# Designing a minibinder for a plant leucine-rich repeat protein

The target is a leucine-rich repeat-containing N-terminal plant-type domain-containing protein from rosids, possibly just one domain of it.

Target sequence: MRRCGCSSLHGNRLTGPIPKELGNISTLQELNVEINWLSGPLPAELGSLSQLKKLHLTSNNFTGELPQRFAELTALEELRLSDNQFIGRIPDFIHYLTSLYQLVILGSGLQGPIPSGISLLEKLSDLRISDLNGPESRVPQISNTSIEKLILRSCNLTGELPGYLANMTNLEVL

Starting binder sequence: MKYIIEIFPDDYYYMVRIELDDGRVKYRAVFYDPEEGTVEVLDRKTGEWREFDLKEDVEDLVRLFFQ

Backbone model:
């Protein structure tokens, strides 16, 4: 038997795509649709949400590439994309998201390599990426001293353990 | 068939990672009750939330992840 809070999730069986018209809600700061059956590509119009701080998409059936317009989400603080069917690479535009402090991409469908531009995210404290598709790549040069949690698991990484780990004085999880 | 199951908290839910001996991996966000040893997972074929006892139903849980 589920605990009493779990019964509230029956109405969270959302299906189909995120409607592009959500991009018209210019005051939106958080879009959390985790743990549903939403599908299809993400609408590029979500990139117009200039005040969006949290985009939580974990555990859906989203497909396609991350839209290039998401480069415009410069207020974004938390991006969670785990357990989806995305294609394409983790996009280079991630470095434009300079407010980002949490990036979580566990089994997303996305391919490596992990973009070196992540090093430009000076506020990033929680970086968890796992089970990337695609070819081998070198361990990225991620020298962010702000990082407290770092997981780079099953991402087809090769090379030496980087010396910059010694500079991550806030690191609590590796 | 062998598998590795990991359960860890992440915000208001838990993430479950299941890795099969042939290398396939799936993640799902679930609701986990550690006192009862049960997980609740959305069955995307039926639209129903289902409960799995990790002592008794683990193979069914694995099948759900990889269906």
């Amino acid at each position: 038997m589920r605990r009493c809070g779990c019964s509230s999730l029956h109405g969270n069986r959302l299906t189909g795509p995120i409607p592009k018209e959500l991009g018209n809600i210019s005051t939106l700061q958080e879009l959390n649709v985790e743990i549903n059956w939403l599908s299809g590509p993400l609408p590029a119009e979500l990139g117009s949400l200039s005040q969006l701080k949290k985009l939580h998409l974990t555990s859906n059936n989203f497909t396609g590439e991350l839209p290039q317009r998401f480069a415009e989400l410069t207020a974004l603080e938390e991006l969670r994309l785990s357990d989806n069917q995305f294609i394409g690479r983790i996009p280079d535009f991630i470095h434009y998201l300079t407010s980002l402090y949490q990036l979580v991409i566990l089994g997303s469908g996305l391919q490596g390599p992990i973009p070196s531009g992540i090093s430009l995210l000076e506020k990033l404290s929680d970086l968890r990426i796992s089970d990337l598709n695609g070819p081998e790549s070198r361990v990225p040069q991620i020298s962010n001293t702000s990082i407290e949690k770092l997981i780079l698991r099953s991402c087809n990484l090769t090379g030496e353990l980087p010396g910059y780990l010694a500079n991550m004085t806030n690191l609590e999880v590796l | 068939m062998k598998y590795i199951i990991e359960i860890f908290p992440d915000d208001y839910y838990y993430m479950v990672r299941i890795e099969l001996d042939d290398g396939r991996v799936k993640y799902r966000a679930v609701f986990y009750d550690p006192e009862e040893g049960t997980v609740e997972v959305l069955d995307r074929k039926t639209g129903e939330w289902r409960e799995f006892d990790l002592k008794e139903d683990v193979e069914d849980l694995v099948r759900l992840f990889f269906q």

Every structure and every effect on binding described here is a computed prediction, not a measurement.

## The rim of the interface

Q: Step 1 makes Lys26→Arg + Glu36→Gln in the starting design, our initial reference. What happens?

A: The pair ranks about the same, so the reference stays. Binder Lys26, on strand 3, only grazes target Gln85, and arginine finds no lasting partner. Binder loop position 36 has none before or after, leaving these substitutions little to alter.

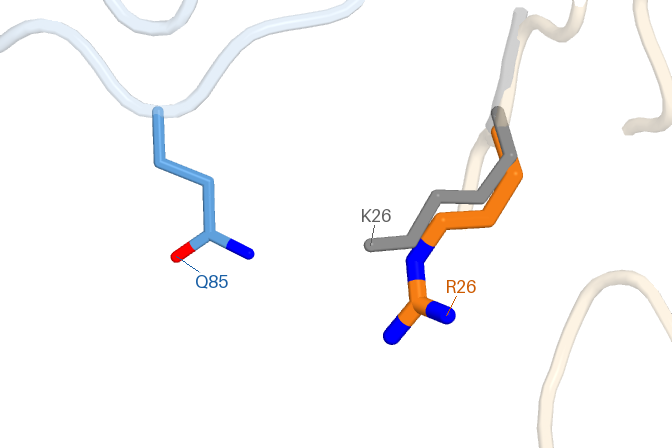
Lys26→Arg beside target Gln85, with the old side chain gray, the new one orange and target residues blue. Here and below, any dashes link polar atoms that lie close in one sampled model; the text follows the consensus of the predictions, so the two can differ.

Q: Step 2 tries Gly47→Trp on binder strand 5. What does the added bulk do?

A: It is predicted to be harmless but no help, and is not kept. The backbone hydrogen bond to target Arg13 survives, and the new ring lies against target Arg13, Thr15 and Trp37. Binder Arg44, however, loses its hydrogen bond to the backbone of target Ser59, which may offset the extra packing.

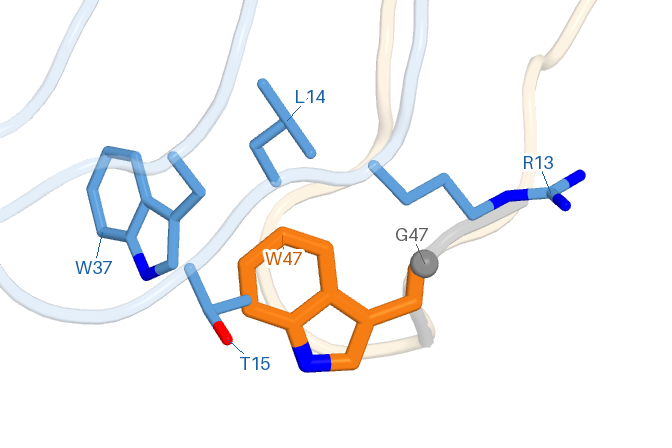
Gly47→Trp with target Arg13, Leu14, Thr15 and Trp37.

## Along the binder's sheet

Q: Step 3 adds a hydroxyl on strand 3 with Phe31→Tyr. How does it fare?

A: The design is predicted to bind better and becomes the reference. Phenylalanine rests on target Leu9 and Ile35. Tyrosine keeps Ile35, trades Leu9 for Gly11 and hydrogen-bonds to target His10. A ring with a polar tip seems to suit this meeting of greasy and polar groups. Nearby, binder Tyr12 gains a hydrogen bond to target Asn32, while binder Tyr13 loses its bond to target Arg80.

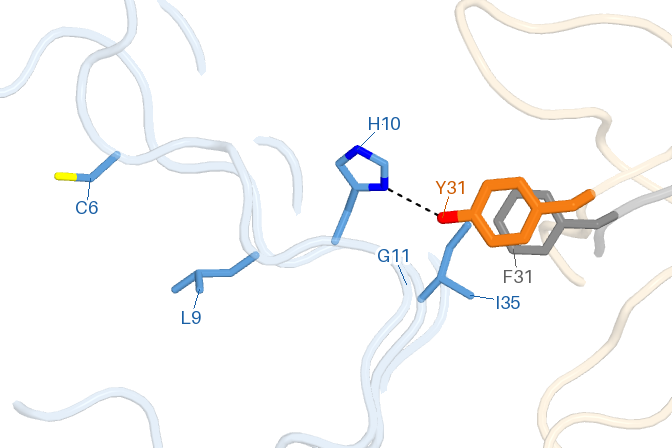
Phe31→Tyr with target Cys6, Leu9, His10, Gly11 and Ile35.

Q: In step 4, what comes of Arg17→Leu + Tyr27→Leu?

A: The pair ranks lower and is dropped. On strand 2, binder Arg17 packs against target Arg153 despite their shared charge; leucine removes the repulsion but most of the contact too. On strand 3, binder Tyr27 covers target Leu106, Gly107 and Ser130 and hydrogen-bonds to Ser130, whereas leucine reaches only Leu106. Either substitution could be responsible.

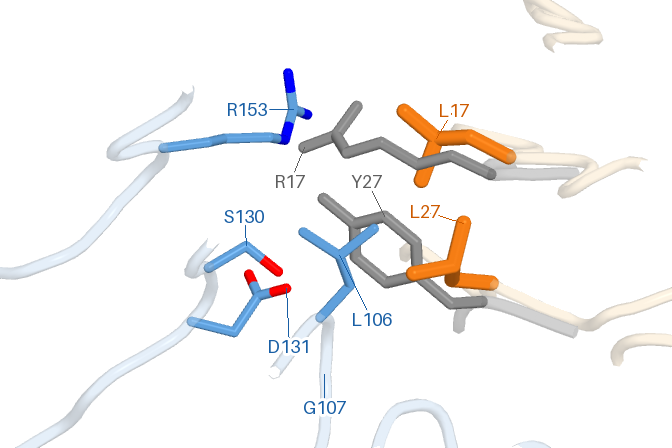
Tyr27→Leu + Arg17→Leu with target Leu106, Gly107, Ser130, Asp131 and Arg153.

Q: Step 5 combines Asp10→Thr + Tyr31→Phe. Where does it land?

A: It scores far below the reference and is discarded. On strand 1, neutral threonine cannot replace the salt bridge from binder Asp10 to target Arg128. Phenylalanine at binder position 31 keeps target Ile35 but gives up His10 and Gly11. Step 3 suggests that this reversal costs something; the salt bridge may matter too, but it is not tested alone.

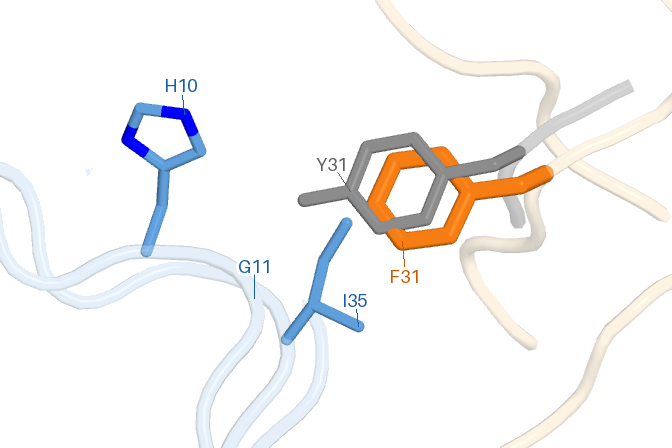
Tyr31→Phe with target His10, Gly11 and Ile35.

Q: What does Ala29→Ser, on strand 3, do in step 6?

A: It is predicted to be harmful, so alanine stays. Both residues touch target Ile35 and make a backbone hydrogen bond to target Ser59, and serine adds a further bond to Ser59. Yet binder Tyr31 loses its packing on Ile35. A hydroxyl may be unwelcome beside this hydrophobic spot, where the new bond might not repay the cost of shedding water.

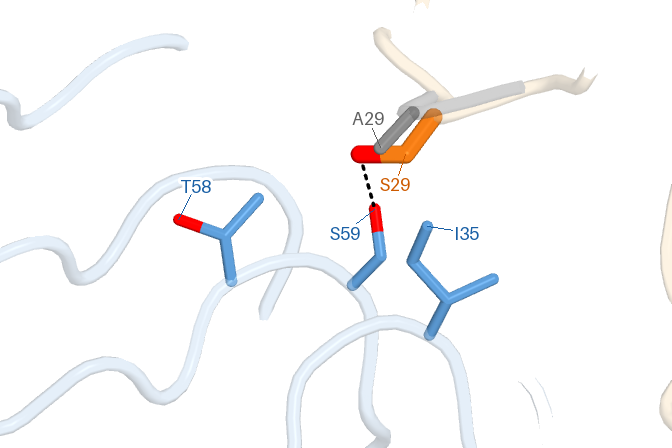
Ala29→Ser with target Ile35, Thr58 and Ser59.

Q: Step 7 removes a charge from strand 4 with Asp43→Thr. Does it matter?

A: The ranking is essentially unchanged, and the reference stands. Either side chain only brushes target Trp37. Neighbouring contacts shift, with binder Arg44 exchanging its packing on Trp37 for a backbone hydrogen bond, but to no net effect.

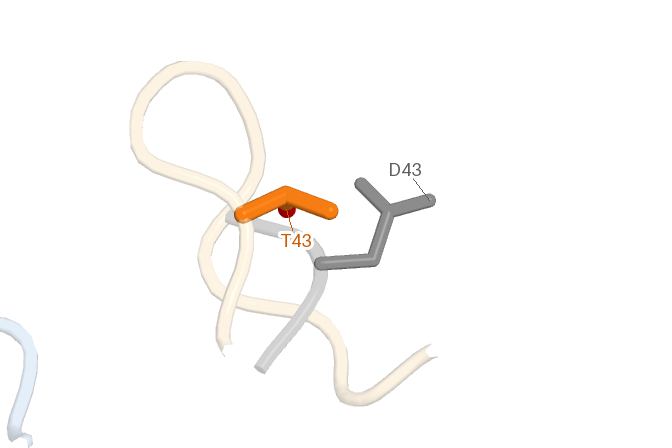
Asp43→Thr, with no target residue close enough to be drawn.

Q: Step 8 puts a ring on strand 1 with Glu6→Phe. What follows?

A: A predicted loss follows, and glutamate is retained. Binder Glu6 forms a salt bridge with target Arg153, while phenylalanine makes no stable contact. Binder Asp10 and Tyr13 pick up polar contacts with target Arg80, but these apparently do not make up for removing an acid near Arg153.

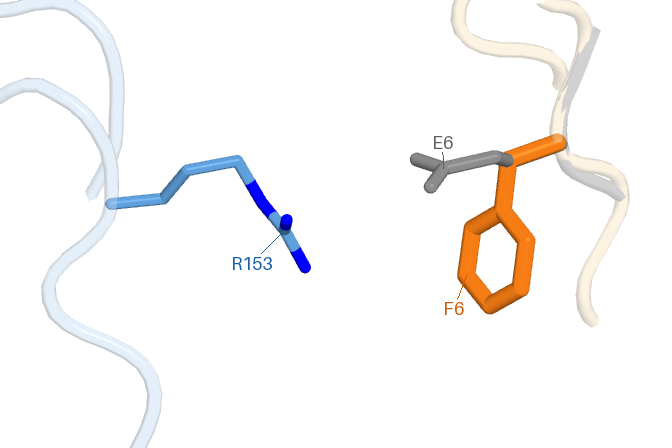
Glu6→Phe with target Arg153.

Q: How does strand 3 respond to Val25→Ser + Tyr27→Ala in step 9?

A: The design is predicted to bind worse and is set aside. Binder Val25 hardly meets target Asp131, and serine gains a hydrogen bond to it. Alanine at binder position 27 still touches target Leu106 but leaves Gly107 and Ser130. Losing the ring is a plausible cause, as in step 4, though neither step isolates it.

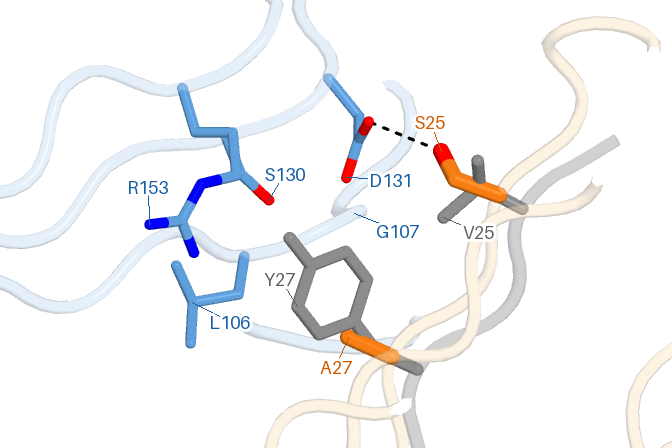
Tyr27→Ala + Val25→Ser with target Leu106, Gly107, Ser130, Asp131 and Arg153.

## The loop facing target Trp37

Q: Step 10 reverses a charge in this binder loop with Lys45→Glu. What is the effect?

A: The design ranks level with the reference and is not adopted. Lysine skims target Trp37, and glutamate has no regular partner. A salt bridge appears between binder Glu48 and target Arg13 without a predicted benefit.

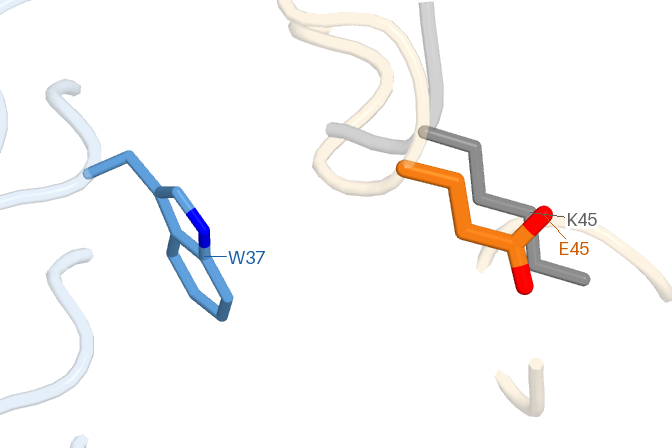
Lys45→Glu with target Trp37.

Q: Step 11 keeps the neighbouring charge but reshapes it with Arg44→Lys. How does that compare?

A: This is a predicted gain, and the reference now carries Tyr31 and Lys44. Arginine packs against target Trp37, hydrogen-bonds to the backbone of Ser59 and forms a salt bridge with Asp83. Lysine keeps that bridge, hydrogen-bonds to the backbones of target Asn60 and Asp83, and makes a backbone hydrogen bond with Trp37. Its compact ammonium group may fit among these loop oxygens better than arginine's broad, flat tip.

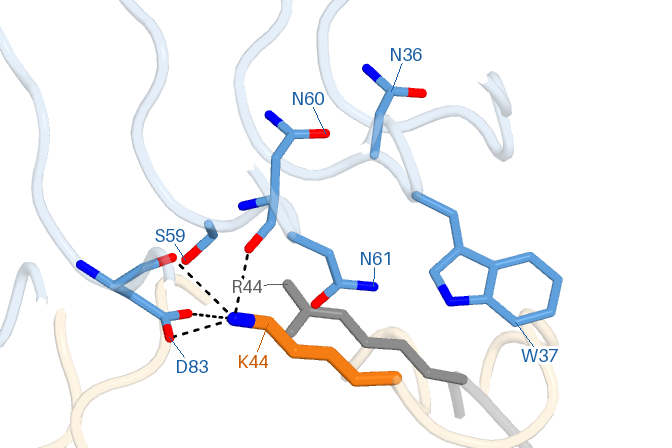
Arg44→Lys with target Asn36, Trp37, Ser59, Asn60, Asn61 and Asp83.

## The patch around target Leu106

Q: Step 12 tests Tyr27→Glu by itself. How does an acid do here?

A: It ranks much lower and is not kept. In the current reference, binder Tyr27 lies across target Leu106, Gly107 and Ser130 and hydrogen-bonds to Ser130 and Asp131. Glutamate retains only the Leu106 contact and brings a negative charge close to Asp131. Repulsion on top of lost contacts probably explains the size of the drop.

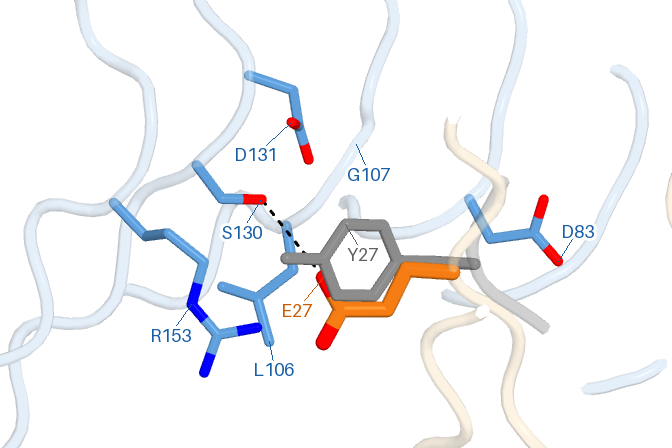
Tyr27→Glu with target Asp83, Leu106, Gly107, Ser130, Asp131 and Arg153.

Q: What about a hydrophobic side chain, Tyr27→Ile, in step 13?

A: Isoleucine scores below the reference, which stays. It touches target Leu106 but not Gly107 or Ser130, and its side chain cannot hydrogen-bond. Binder Arg28 also loses its salt bridge to target Asp83. As with leucine and alanine, contact with Leu106 alone appears insufficient.

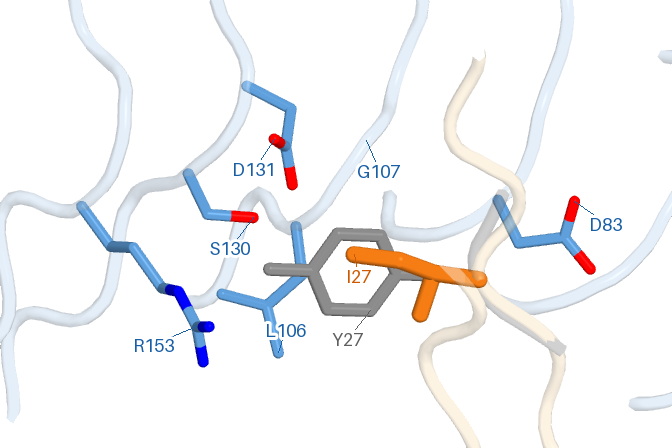
Tyr27→Ile with target Asp83, Leu106, Gly107, Ser130, Asp131 and Arg153.

Q: Step 14 offers a neutral polar group with Tyr27→Gln. What results?

A: The substitution is predicted to be harmful, and tyrosine remains. Glutamine preserves the Leu106 contact and the hydrogen bonds to target Ser130 and Asp131, yet does not pack against Gly107 or Ser130. Every replacement tried loses that packing, which suggests that the broad, rigid ring matters beyond its hydroxyl.

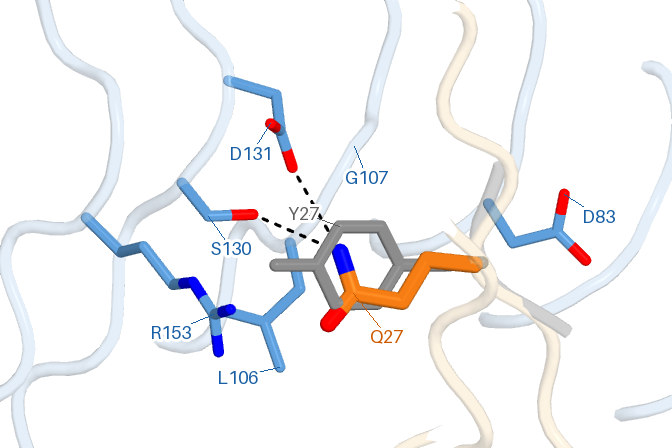
Tyr27→Gln with target Asp83, Leu106, Gly107, Ser130, Asp131 and Arg153.

## The flanks of the interface

Q: Step 15 changes strands 3 and 4 with Val25→Glu + Leu42→Met. How does the pair rank?

A: It ranks higher, and both substitutions enter the reference. Where binder Val25 had scant contact with target Asp131, glutamate packs against it, despite their like charges, and forms a salt bridge with target Arg153. Binder Glu19 also pairs with Arg153, while the bridges from binder Glu6 to Arg153 and binder Arg17 to Asp131 disappear. Methionine keeps leucine's contacts with target Arg13 and Asn36 but loses Trp37. The rearranged charges may help, but neither substitution can be credited alone.

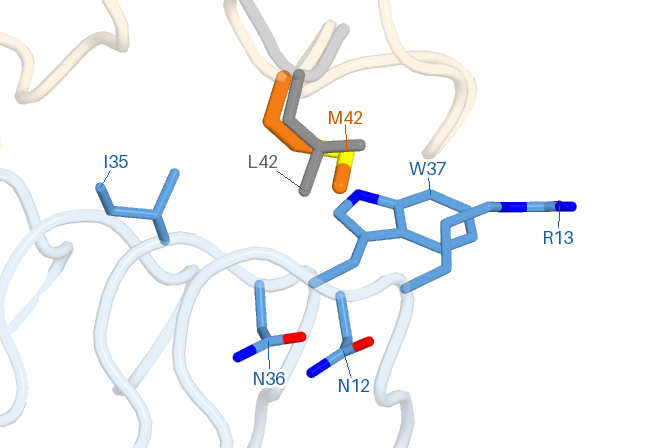
Leu42→Met with target Asn12, Arg13, Ile35, Asn36 and Trp37.

Q: Step 16 tries a smaller polar ring with Tyr31→His. What happens?

A: The result is a predicted loss, so tyrosine is kept. Binder Tyr31 hydrogen-bonds to target His10 and the backbone of Gly11 while packing against Gly11 and Ile35. Histidine gives up all of this and rests on target Leu9. It is probably too short to span the site, whereas phenylalanine reaches Ile35 but lacks the polar tip.

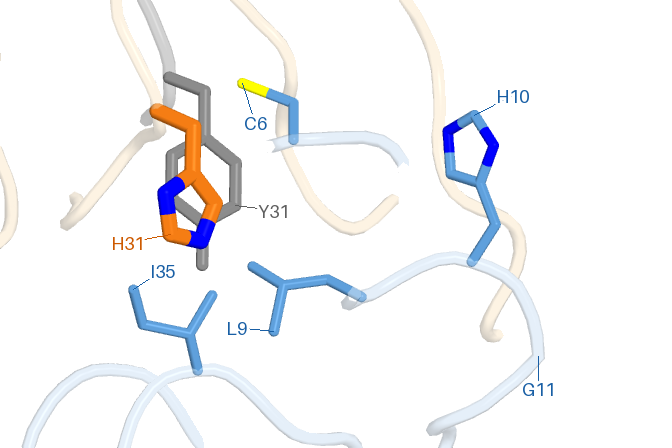
Tyr31→His with target Cys6, Leu9, His10, Gly11 and Ile35.

## What this target wants from a binder

The best design is that of step 15, carrying Val25→Glu + Phe31→Tyr + Leu42→Met + Arg44→Lys. It ranks far above the start, and its interface is predicted with confidence.

Final binder sequence: MKYIIEIFPDDYYYMVRIELDDGREKYRAVYYDPEEGTVEVMDKKTGEWREFDLKEDVEDLVRLFFQ

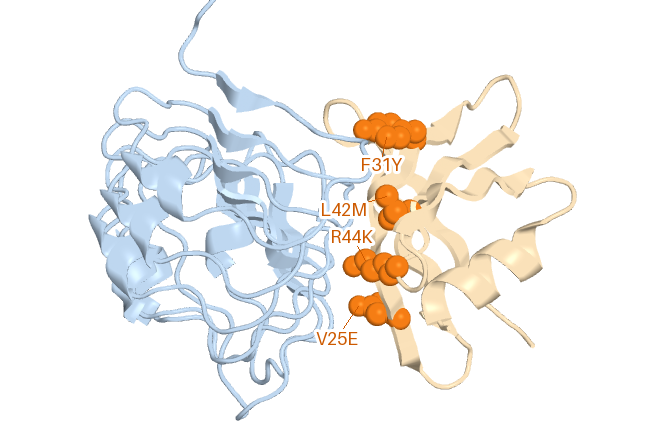
The whole final complex, with the target pale blue, the binder pale orange and side chains that differ from the start as orange spheres.

The predictions favor tyrosine at binder positions 27 and 31, the former covering target Leu106 and Ser130, the latter linking target Ile35 to His10 and Gly11. Between them, binder position 29 does better with small, nonpolar alanine than with serine. At binder position 44, lysine is preferred to arginine for engaging target Asp83 and the surrounding backbone.

Acids facing the target's arginines also appear favorable: binder Glu6, Glu19 or Glu25 near Arg153, and Asp10 near Arg128, although only Glu6 is tested alone. Binder Met42, against target Arg13 and Asn36, is supported only together with Glu25. Binder Tyr12, Tyr13, Arg28 and Trp49 also contact the target but are never varied.

The predictions argue against replacing either tested tyrosine with a smaller side chain, and especially against an acid at binder position 27, beside target Asp131. The substitutions tried at binder positions 26, 36, 43, 45 and 47 make little difference, and an added contact does not by itself bring a predicted gain.